User: The target is an FHA domain-containing protein from Variovorax, possibly just one domain of it: MTELPTLLIEHPSGFTELHTLRAPTTRVGRARGNDVTLDDARVSREHAVITVDGAFVLIEDLGSRNGVFVNGRKVTIDALASGDVVTIGDSTLRFTSQHTDYSHIEAEPLSSVPGLRFLPDDTRDTEK
The starting binder is a nanobody: QVQLQESGGGLVQAGGSLRLSCAASGSLSSFKLTGWYRQAPGKEREQVAGILSNGTTFYADSVKGRFTISRDNDTVYLQMNSLKPEDTAVYYCAAAVSVRNIPPGNWDYWGQGTQVTVSS

This is the structural model for those sequences.
């Protein structure tokens, strides 16, 4: 392991810090129990999670009040490419990695609609 | 509890194409991440491709430009073109509602796997 991915965190105060993504999971939020604590009233206690799976780094919004933004786009979950800027509250987190090379497709987010769930008939072919 | 079932595997000559499908027993709309892993004999399971609920795709370097992942409401697809013998593996469909509690390479739900064999 020669280099791990990093977050360059710029807090609203202008204070910056570098966080190295050493663990498979990095929790981000206002609560002190997170791995990255953002002291910002606009940040939820458990705001986001960053997961490293091999060369792939994913960020997920944990149902935060104000959302997670990647390069200005609100996301529920996204893959991070080197140079991506994550915005959470008034903080920015610049992601840097030697090994992430993702295609970002400009597409509208899929909607999740909670509702009465009926399983599809398993005999139906979805491929023809 | 969601069940995933792969289909479309088989034997193909090098340079050929296959399309894998992964049918979910319900809507995929509750999953933020779906994708494909593979495991060749004697090797660790490796991620091949993934697609997020917002349509973003990502690929392992070894398959970029040859494989394409896509999805609809209840099925995830992997189009595999220009197949090589080193693509021979069991291919697994996987899905996650959230990445919060997932160890690397161990999503919430996995299919049973489908064998892909590429011969010269």
């Amino acid at each position: 392991m020669t280099e791990l991915p990093t977050l360059l965190i710029e807090h609203p105060s202008g204070f910056t810090e570098l966080h190295t993504l050493r663990a498979p999971t990095t929790r981000v939020g206002r609560a002190r129990g997170n791995d990255v604590t953002l002291d910002d009233a606009r940040v939820s206690r458990e705001h986001a999670v960053i997961t490293v799976d091999g060369a792939f780094v994913l960020i997920e919004d944990l149902g935060s009040r104000n959302g997670v933004f990647v390069n200005g786009r609100k996301v529920t979950i996204d893959a991070l490419a080197s140079g991506d800027v994550v915005t959470i509250g008034d903080s920015t987190l610049r992601f840097t990695s030697q090994h992430t090379d993702y295609s970002h497709i400009e597409a509208e987010p899929l909607s999740s609609v909670p509702g009465l769930r009926f399983l599809p008939d398993d005999t139906r072919d979805t491929e023809k | 509890q969601v069940q995933l079932q792969e289909s479309g595997g088989g034997l193909v000559q090098a340079g050929g194409s296959l399309r894998l499908s992964c049918a979910a027993s319900g809507s995929l709309s509750s999953f933020k991440l779906t994708g494909w892993y593979r495991q060749a004999p004697g090797k660790e399971r490796e991620q091949v491709a993934g697609i997020l609920s917002n349509g973003t795709t990502f690929y392992a370097d070894s398959v970029k430009g040859r494989f394409t992942i896509s999805r609809d409401n209840d099925t995830v697809y992997l189009q595999m073109n220009s197949l090589k013998p080193e693509d021979t593996a069991v291919y697994y469909c996987a899905a996650a509602v959230s990445v919060r509690n997932i160890p690397p390479g161990n999503w919430d739900y996995w299919g049973q796997g489908t064998q892909v064999t590429v011969s010269s």
Where do they meet?

Model: On a face of target strands that includes Thr51, Phe56, Leu58, Glu60, Ile77 and Asp78, mixing hydrophobic and acidic side chains. All three of the nanobody's CDR loops and some framework residues reach it. Numbering runs sequentially along each chain, with no antibody scheme. Every structure and every shift in binding here is a prediction, never a measurement.

User: What happens when the binder's Leu52, in CDR2, goes to His?

Model: The variant scores below the starting design. Leu52 rests against target Ile77, Asp78 and Ala79, while with His no reliable pose emerges. A polar ring probably suits this largely hydrophobic spot poorly.

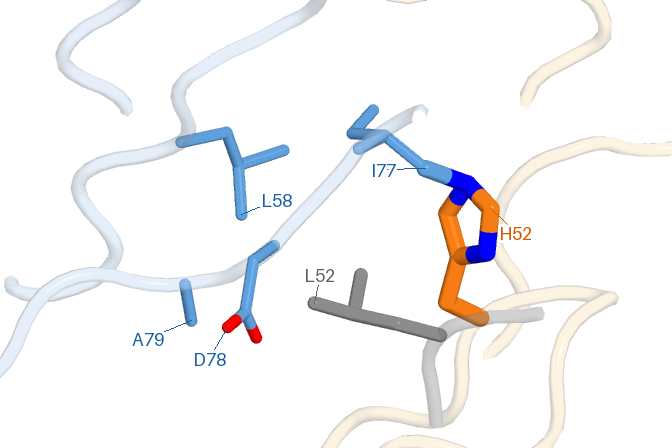
Leu52 to His near target Ile77, Asp78 and Ala79, with the old side chain gray, the new one orange and target residues blue. Throughout, dashed lines are the polar contacts of just the one model drawn; some don't hold up in repeat predictions, and the text doesn't count them.

User: What about Lys32 to Leu in CDR1, Phe58 to Ile in CDR2 and Arg100 to Leu in CDR3?

Model: Together they are predicted to bind better, and all are kept. Leu32 gives up a salt bridge to target Glu60 but lies against that residue and Ile77. Leu100 trades a salt bridge to target Glu46 for contact with Val49, still touching Leu62. Ile58 holds target Phe56 and Tyr102 but leaves Leu58 and Ala79. Hydrophobic contact may outweigh exposed salt bridges, though no single change can be credited.

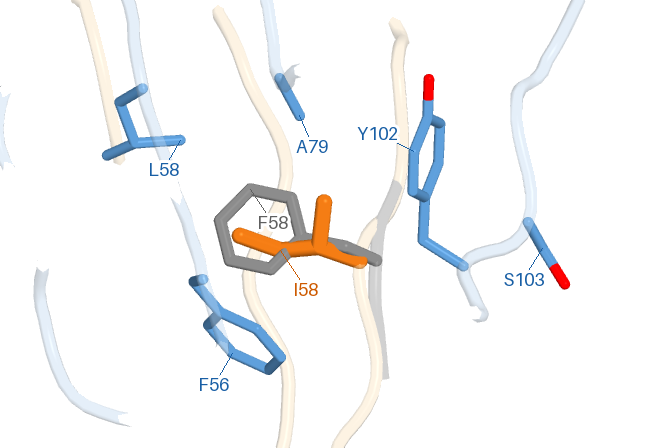
Phe58 to Ile beside target Phe56, Leu58, Ala79 and Tyr102.

User: And Thr56 to Arg in CDR2, with Val99 to Ile in CDR3?

Model: This pair scores above the best design so far and replaces it. Arg56 leaves target His104 and forms a salt bridge with Asp78, despite the like-charged Arg73 nearby. Ile99 keeps valine's backbone hydrogen bonds to target Thr51 and Glu60, and its extra carbon extends the packing to Val49, Leu58 and Ile59. Either change could be helping.

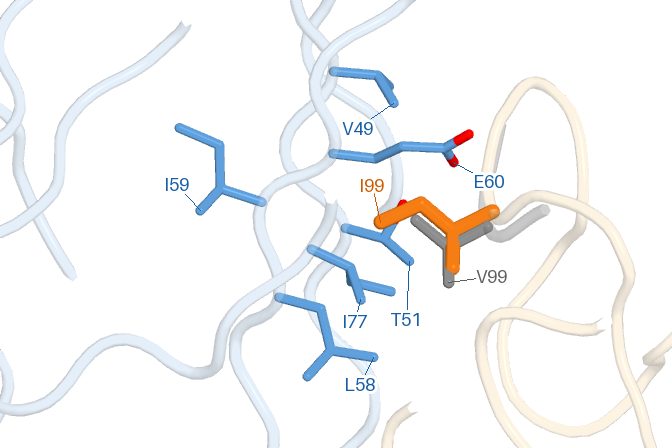
Val99 to Ile among target Val49, Thr51, Leu58, Ile59 and Glu60.

User: Suppose Asn54 goes to Lys and Arg56 to Leu, both in CDR2.

Model: Predicted binding is far worse. Asn54 had a hydrogen bond to the backbone of target Ile77, and Arg56 had its salt bridge. Both may be lost, but the variant's placement is too uncertain to tell.

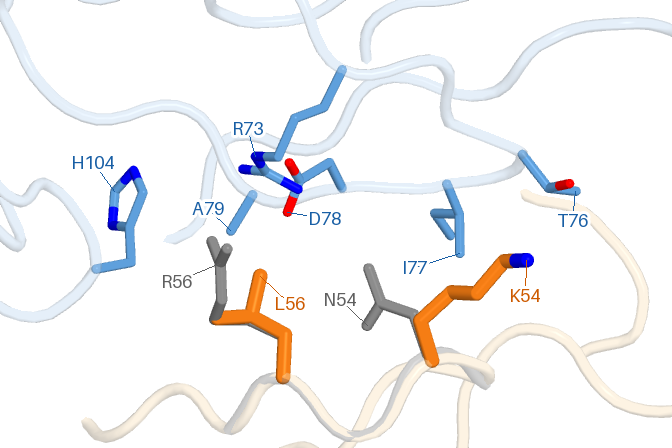
Asn54 to Lys and Arg56 to Leu, overlaid on the earlier pose near target Arg73, Ile77 and Asp78.

User: What does Arg56 to Leu do alone?

Model: It scores below the best design so far. Leucine touches target Ile105 but cannot pair with Asp78, suggesting that the salt bridge is worth having. The drop is smaller than with Lys54 included, so replacing Asn54 probably carries its own cost.

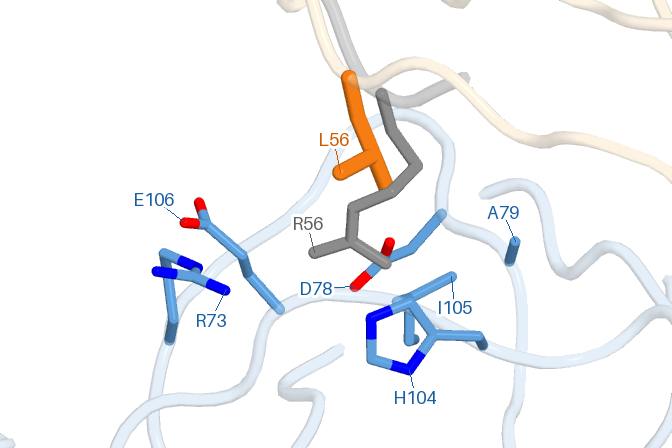
Arg56 to Leu near target Arg73, Asp78 and Ile105.

User: How about Ser53 to His in CDR2, plus Ser98 to Tyr and Ile102 to Val in CDR3?

Model: The variant falls far below the best design so far, and has no dependable pose. Ser98 had a hydrogen bond to target Glu60, whereas Ser53 only grazed target Ile77, and Ile102 grazed Thr25 and Thr51. Rings replacing two small serines may crowd the interface, but the culprit is unclear.

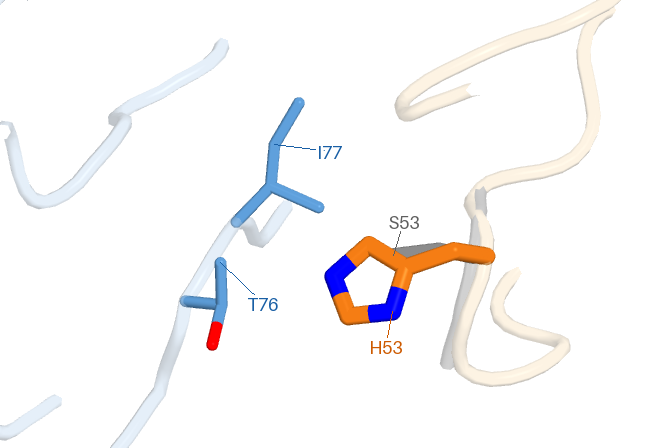
Ser53 to His, overlaid on the earlier pose near target Thr76 and Ile77.

User: And Leu52 to Asn with Leu100 to Ile?

Model: That is predicted to bind far worse. Leu52 sat on target Leu58, Ile77 and Asp78, and Leu100 on Val49 and Leu62; the variant cannot be placed with confidence. A polar residue at 52 is again suspect, although isoleucine's different branching may also matter.

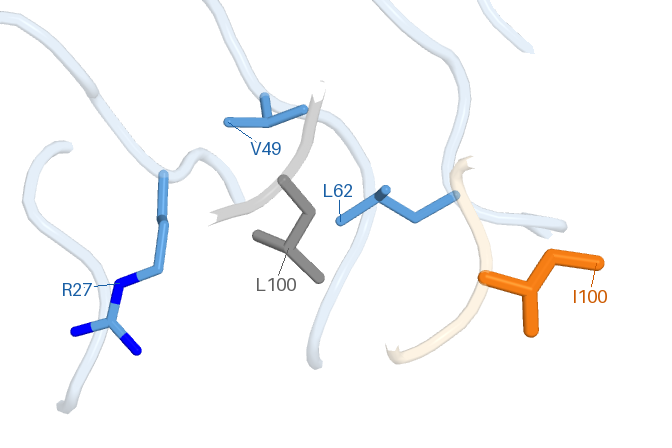
Leu100 to Ile, overlaid on the earlier pose near target Arg27, Val49 and Leu62.

User: What of Ser29 to Asp in CDR1, with Ile102 to Val?

Model: It scores above the best design so far, so both carry forward. Position 29 has no lasting target contact either way, and Val102 just brushes target Thr25, losing a faint touch on Thr51. These contacts don't explain the gain. Val102 does look less likely to have caused the earlier three-change drop.

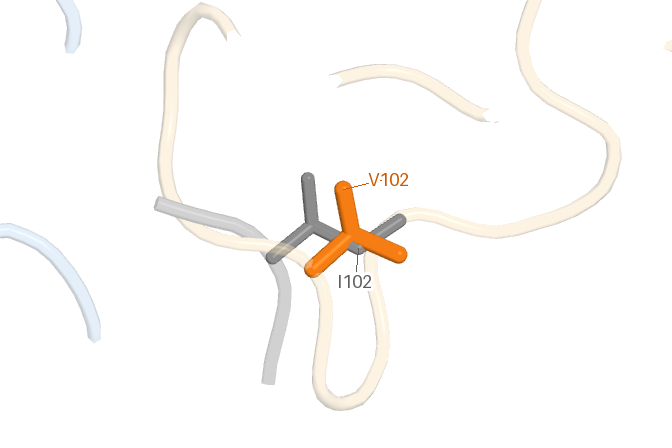
Ile102 to Val, with no target residue close enough to draw.

User: What if Phe31, in CDR1, becomes Ile?

Model: The prediction is for worse binding. Neither side chain makes steady contact with the target, so the interface offers no explanation. The ring might support the binder's own loops.

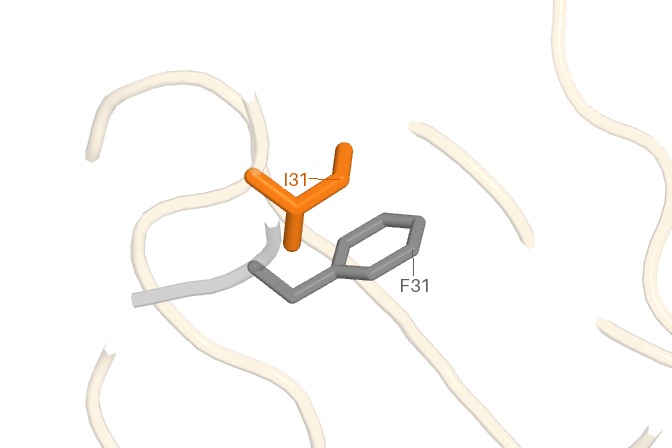
Phe31 to Ile, with no target residue near enough to show.

User: Take Leu52 to Gly, Thr57 to Ser in CDR2, and Leu100 to Gly.

Model: These score far below the best design so far, with no trustworthy pose. The glycines remove the side chains that covered target Leu58, Ile77, Asp78 and Ala79 on one side and Leu62 on the other. Thr57 only skimmed target Tyr102 and Ser103, so the missing leucines are the likelier cause.

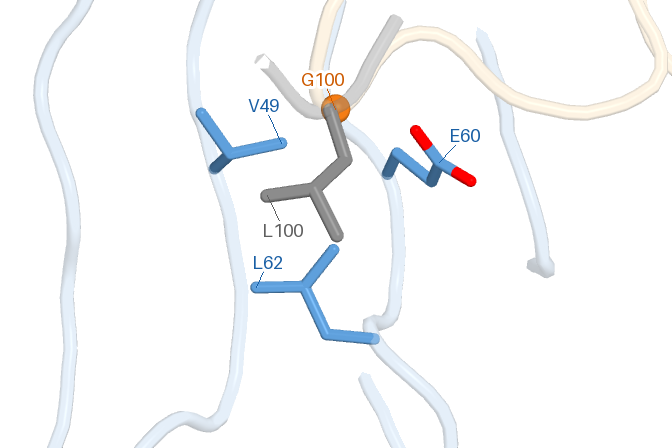
Leu100 to Gly near target Val49, Glu60 and Leu62.

User: How do Leu33 to Ile in CDR1, and Val97 to Tyr and Pro104 to Gly in CDR3, fare?

Model: They are predicted to bind better, and all three stay. The pose shifts: position 33 moves from target Leu58 to Phe56, and Tyr97 gains a light touch on Glu60. Pro104 lay against target Pro24, Val52 and Asp53, while glycine hardly reaches Asp53. The binder's framework Tyr37 swaps its hydrogen bond to target Asp53 for packing on Phe56, and its Gln47 bonds to the backbone of target Ala55, although Leu100 leaves target Leu62. A more flexible loop may allow this new seating.

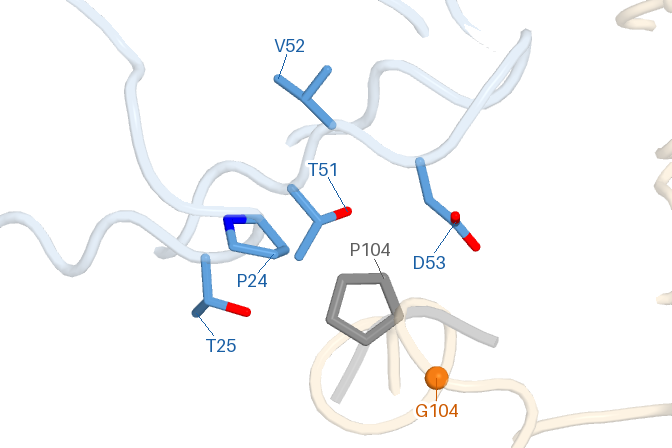
Pro104 to Gly near target Pro24, Val52 and Asp53.

User: And Leu32 to Val with Trp107 to Phe, in CDR3?

Model: This variant scores below the best design so far. Val32 keeps target Ile77 but loses Glu60 and Thr76, and Phe107 lacks tryptophan's contact with target Phe56. Both smaller side chains seem to fall short.

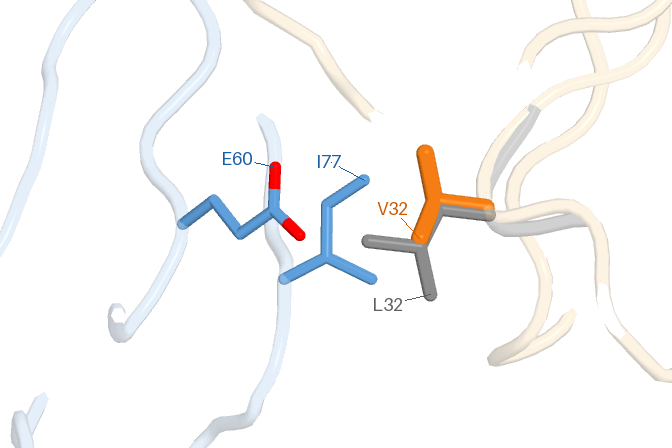
Leu32 to Val near target Glu60 and Ile77, with the old binder overlaid on the new pose.

User: What about Ser98 to Gly and Pro103 to Ile, both in CDR3?

Model: Binding is predicted to be far worse. Glycine has no hydroxyl to bond with target Glu60, and Ile103 retains target Pro24 and Thr51 but loses Asp53. The binder moves, taking its Tyr37 off target Phe56. The lost bond or an altered loop shape could be responsible.

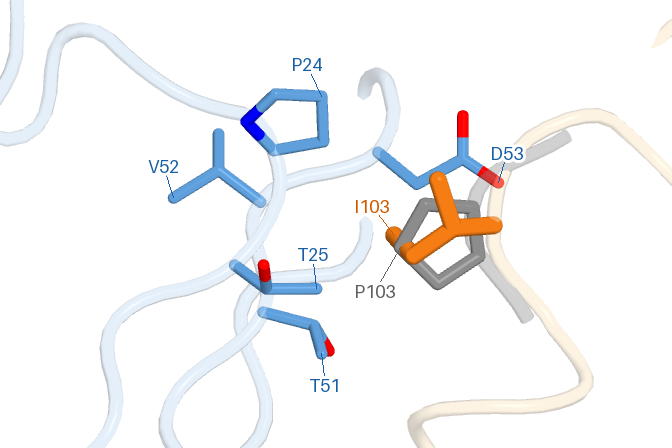
Pro103 to Ile beside target Pro24, Thr51 and Asp53.

User: And Ser98 to Gly with Ile99 to Leu and Leu100 to Glu?

Model: That scores far below the best design so far. The Ser98 bond to target Glu60 goes again, Leu99 misses target Val49, and Glu100 puts a charge against that hydrophobic residue. The pose changes too, pulling the binder's Ile33 and Tyr37 from target Phe56. Any of the three changes may contribute.

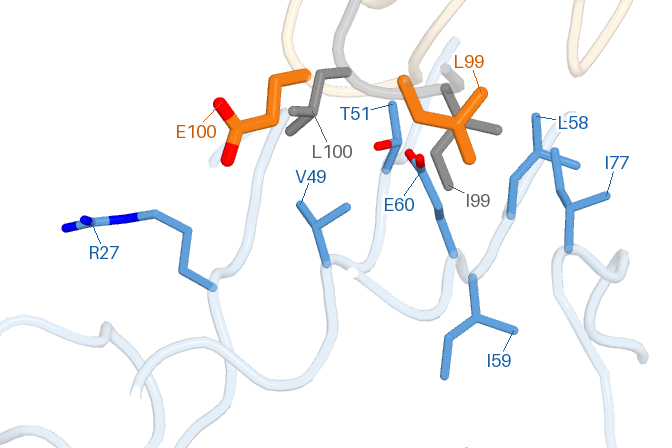
Ile99 to Leu and Leu100 to Glu near target Val49, Thr51 and Glu60.

User: What happens with Gly104 to Pro?

Model: Restoring proline is predicted to make binding far worse. It rests on target Asp53, and Leu100 regains target Leu62, but the binder shifts: Ile33 and Tyr37 lose target Phe56, and Gln47 loses its bond to target Ala55. This single change shows that Gly104 matters in this design, probably by permitting a backbone shape that rigid proline forbids.

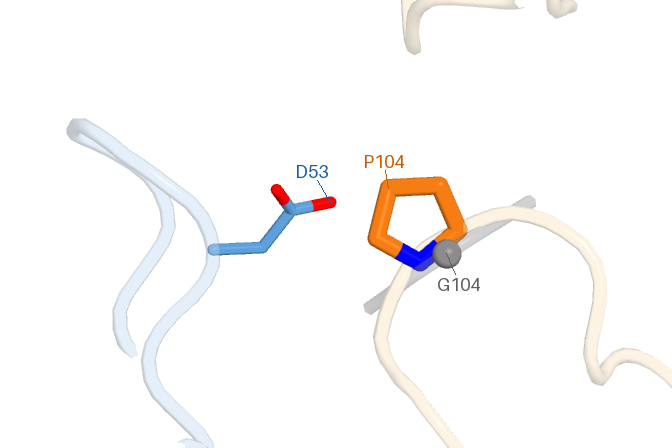
Gly104 to Pro beside target Asp53.

User: And Asn101 to Ala, in CDR3?

Model: It scores above the best design so far and is kept. Neither residue has a steady target contact. Elsewhere, the binder's Lys64 gains a hydrogen bond to target Thr100, and its Ile33 leaves target Phe56. The contacts give no clear reason; the effect may come through loop shape.

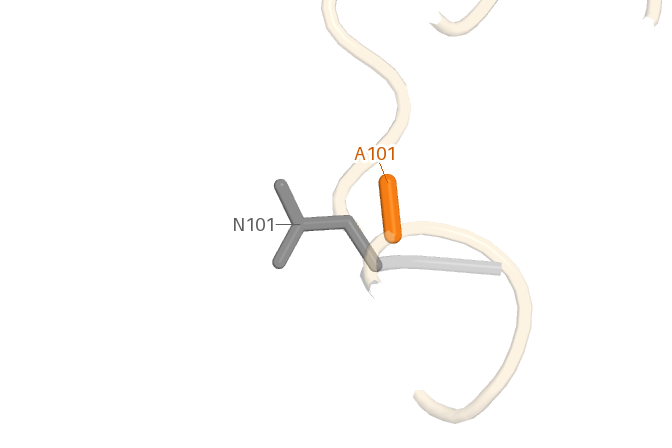
Asn101 to Ala, with no target residue within drawing range.

User: What about Leu52 to His, Asn54 to Tyr and Ile58 to Tyr?

Model: The variant is predicted to bind far worse, and its position is uncertain. The changes disturb Leu52's hydrophobic seat, Asn54's bond to the target Ile77 backbone, and Ile58's fit against target Ala55, Phe56 and Ala79. His52 was already unfavorable alone, and the tyrosines may add crowding.

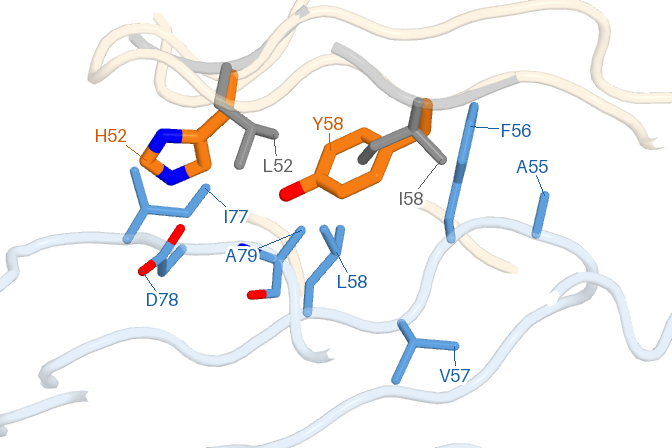
Leu52 to His and Ile58 to Tyr, overlaid on the earlier pose near target Phe56, Leu58, Ile77 and Ala79.

User: And Ile99 to Leu with Leu100 to Ile?

Model: The swap scores far below the best design so far. Leu99 keeps only target Thr51 and Leu58, losing Val49, Ile59, Ile77 and the backbone bond to Glu60. Ile100 moves from target Val49 to Leu62, and the shifted binder's Tyr37 leaves target Phe56. Composition is unchanged, so side-chain branching appears to matter at one or both positions.

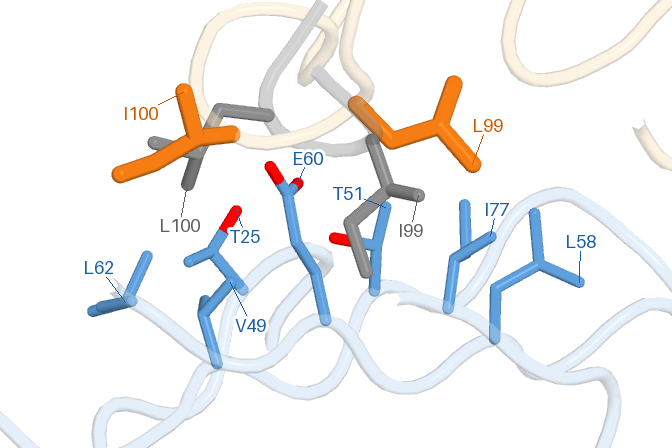
Ile99 to Leu and Leu100 to Ile among target Val49, Thr51, Leu58, Glu60 and Leu62.

User: Which design is best overall?

Model: The one completed by Asn101 to Ala, which has a confidently modelled interface and is predicted to bind far better than the start: QVQLQESGGGLVQAGGSLRLSCAASGSLDSFLITGWYRQAPGKEREQVAGILSNGRTIYADSVKGRFTISRDNDTVYLQMNSLKPEDTAVYYCAAAYSILAVPGGNWDYWGQGTQVTVSS

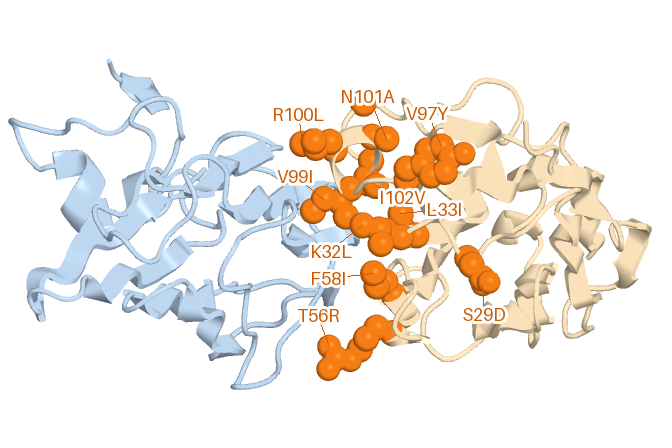
The final complex, with the target pale blue, the binder pale orange and side chains that differ from the start as orange spheres.

User: So what does this target want from a binder?

Model: The predictions favor closely fitted hydrophobic side chains with a few polar anchors. The binder's Leu52 covers target Leu58, Ile77 and Ala79, and its Ile99 spans target Val49, Thr51 and Leu58 while bonding through its backbone to Glu60. Leu32 and Leu100 flank these, and the binder's Tyr37, Ile58 and Trp107 surround target Phe56.

The favored anchors are Arg56 to target Asp78, Asn54 to the target Ile77 backbone, and Ser98 to target Glu60. In CDR3, the predictions prefer Gly104 and Ala101, and the design retains Pro103.

They argue against polar residues or glycine at binder position 52, proline at 104, and replacing Phe31 with Ile. On evidence from combined changes only, they also discourage losing the Ser98 hydroxyl, shrinking positions 32 and 107, adding bulk at 54, and exchanging the branching at 99 and 100.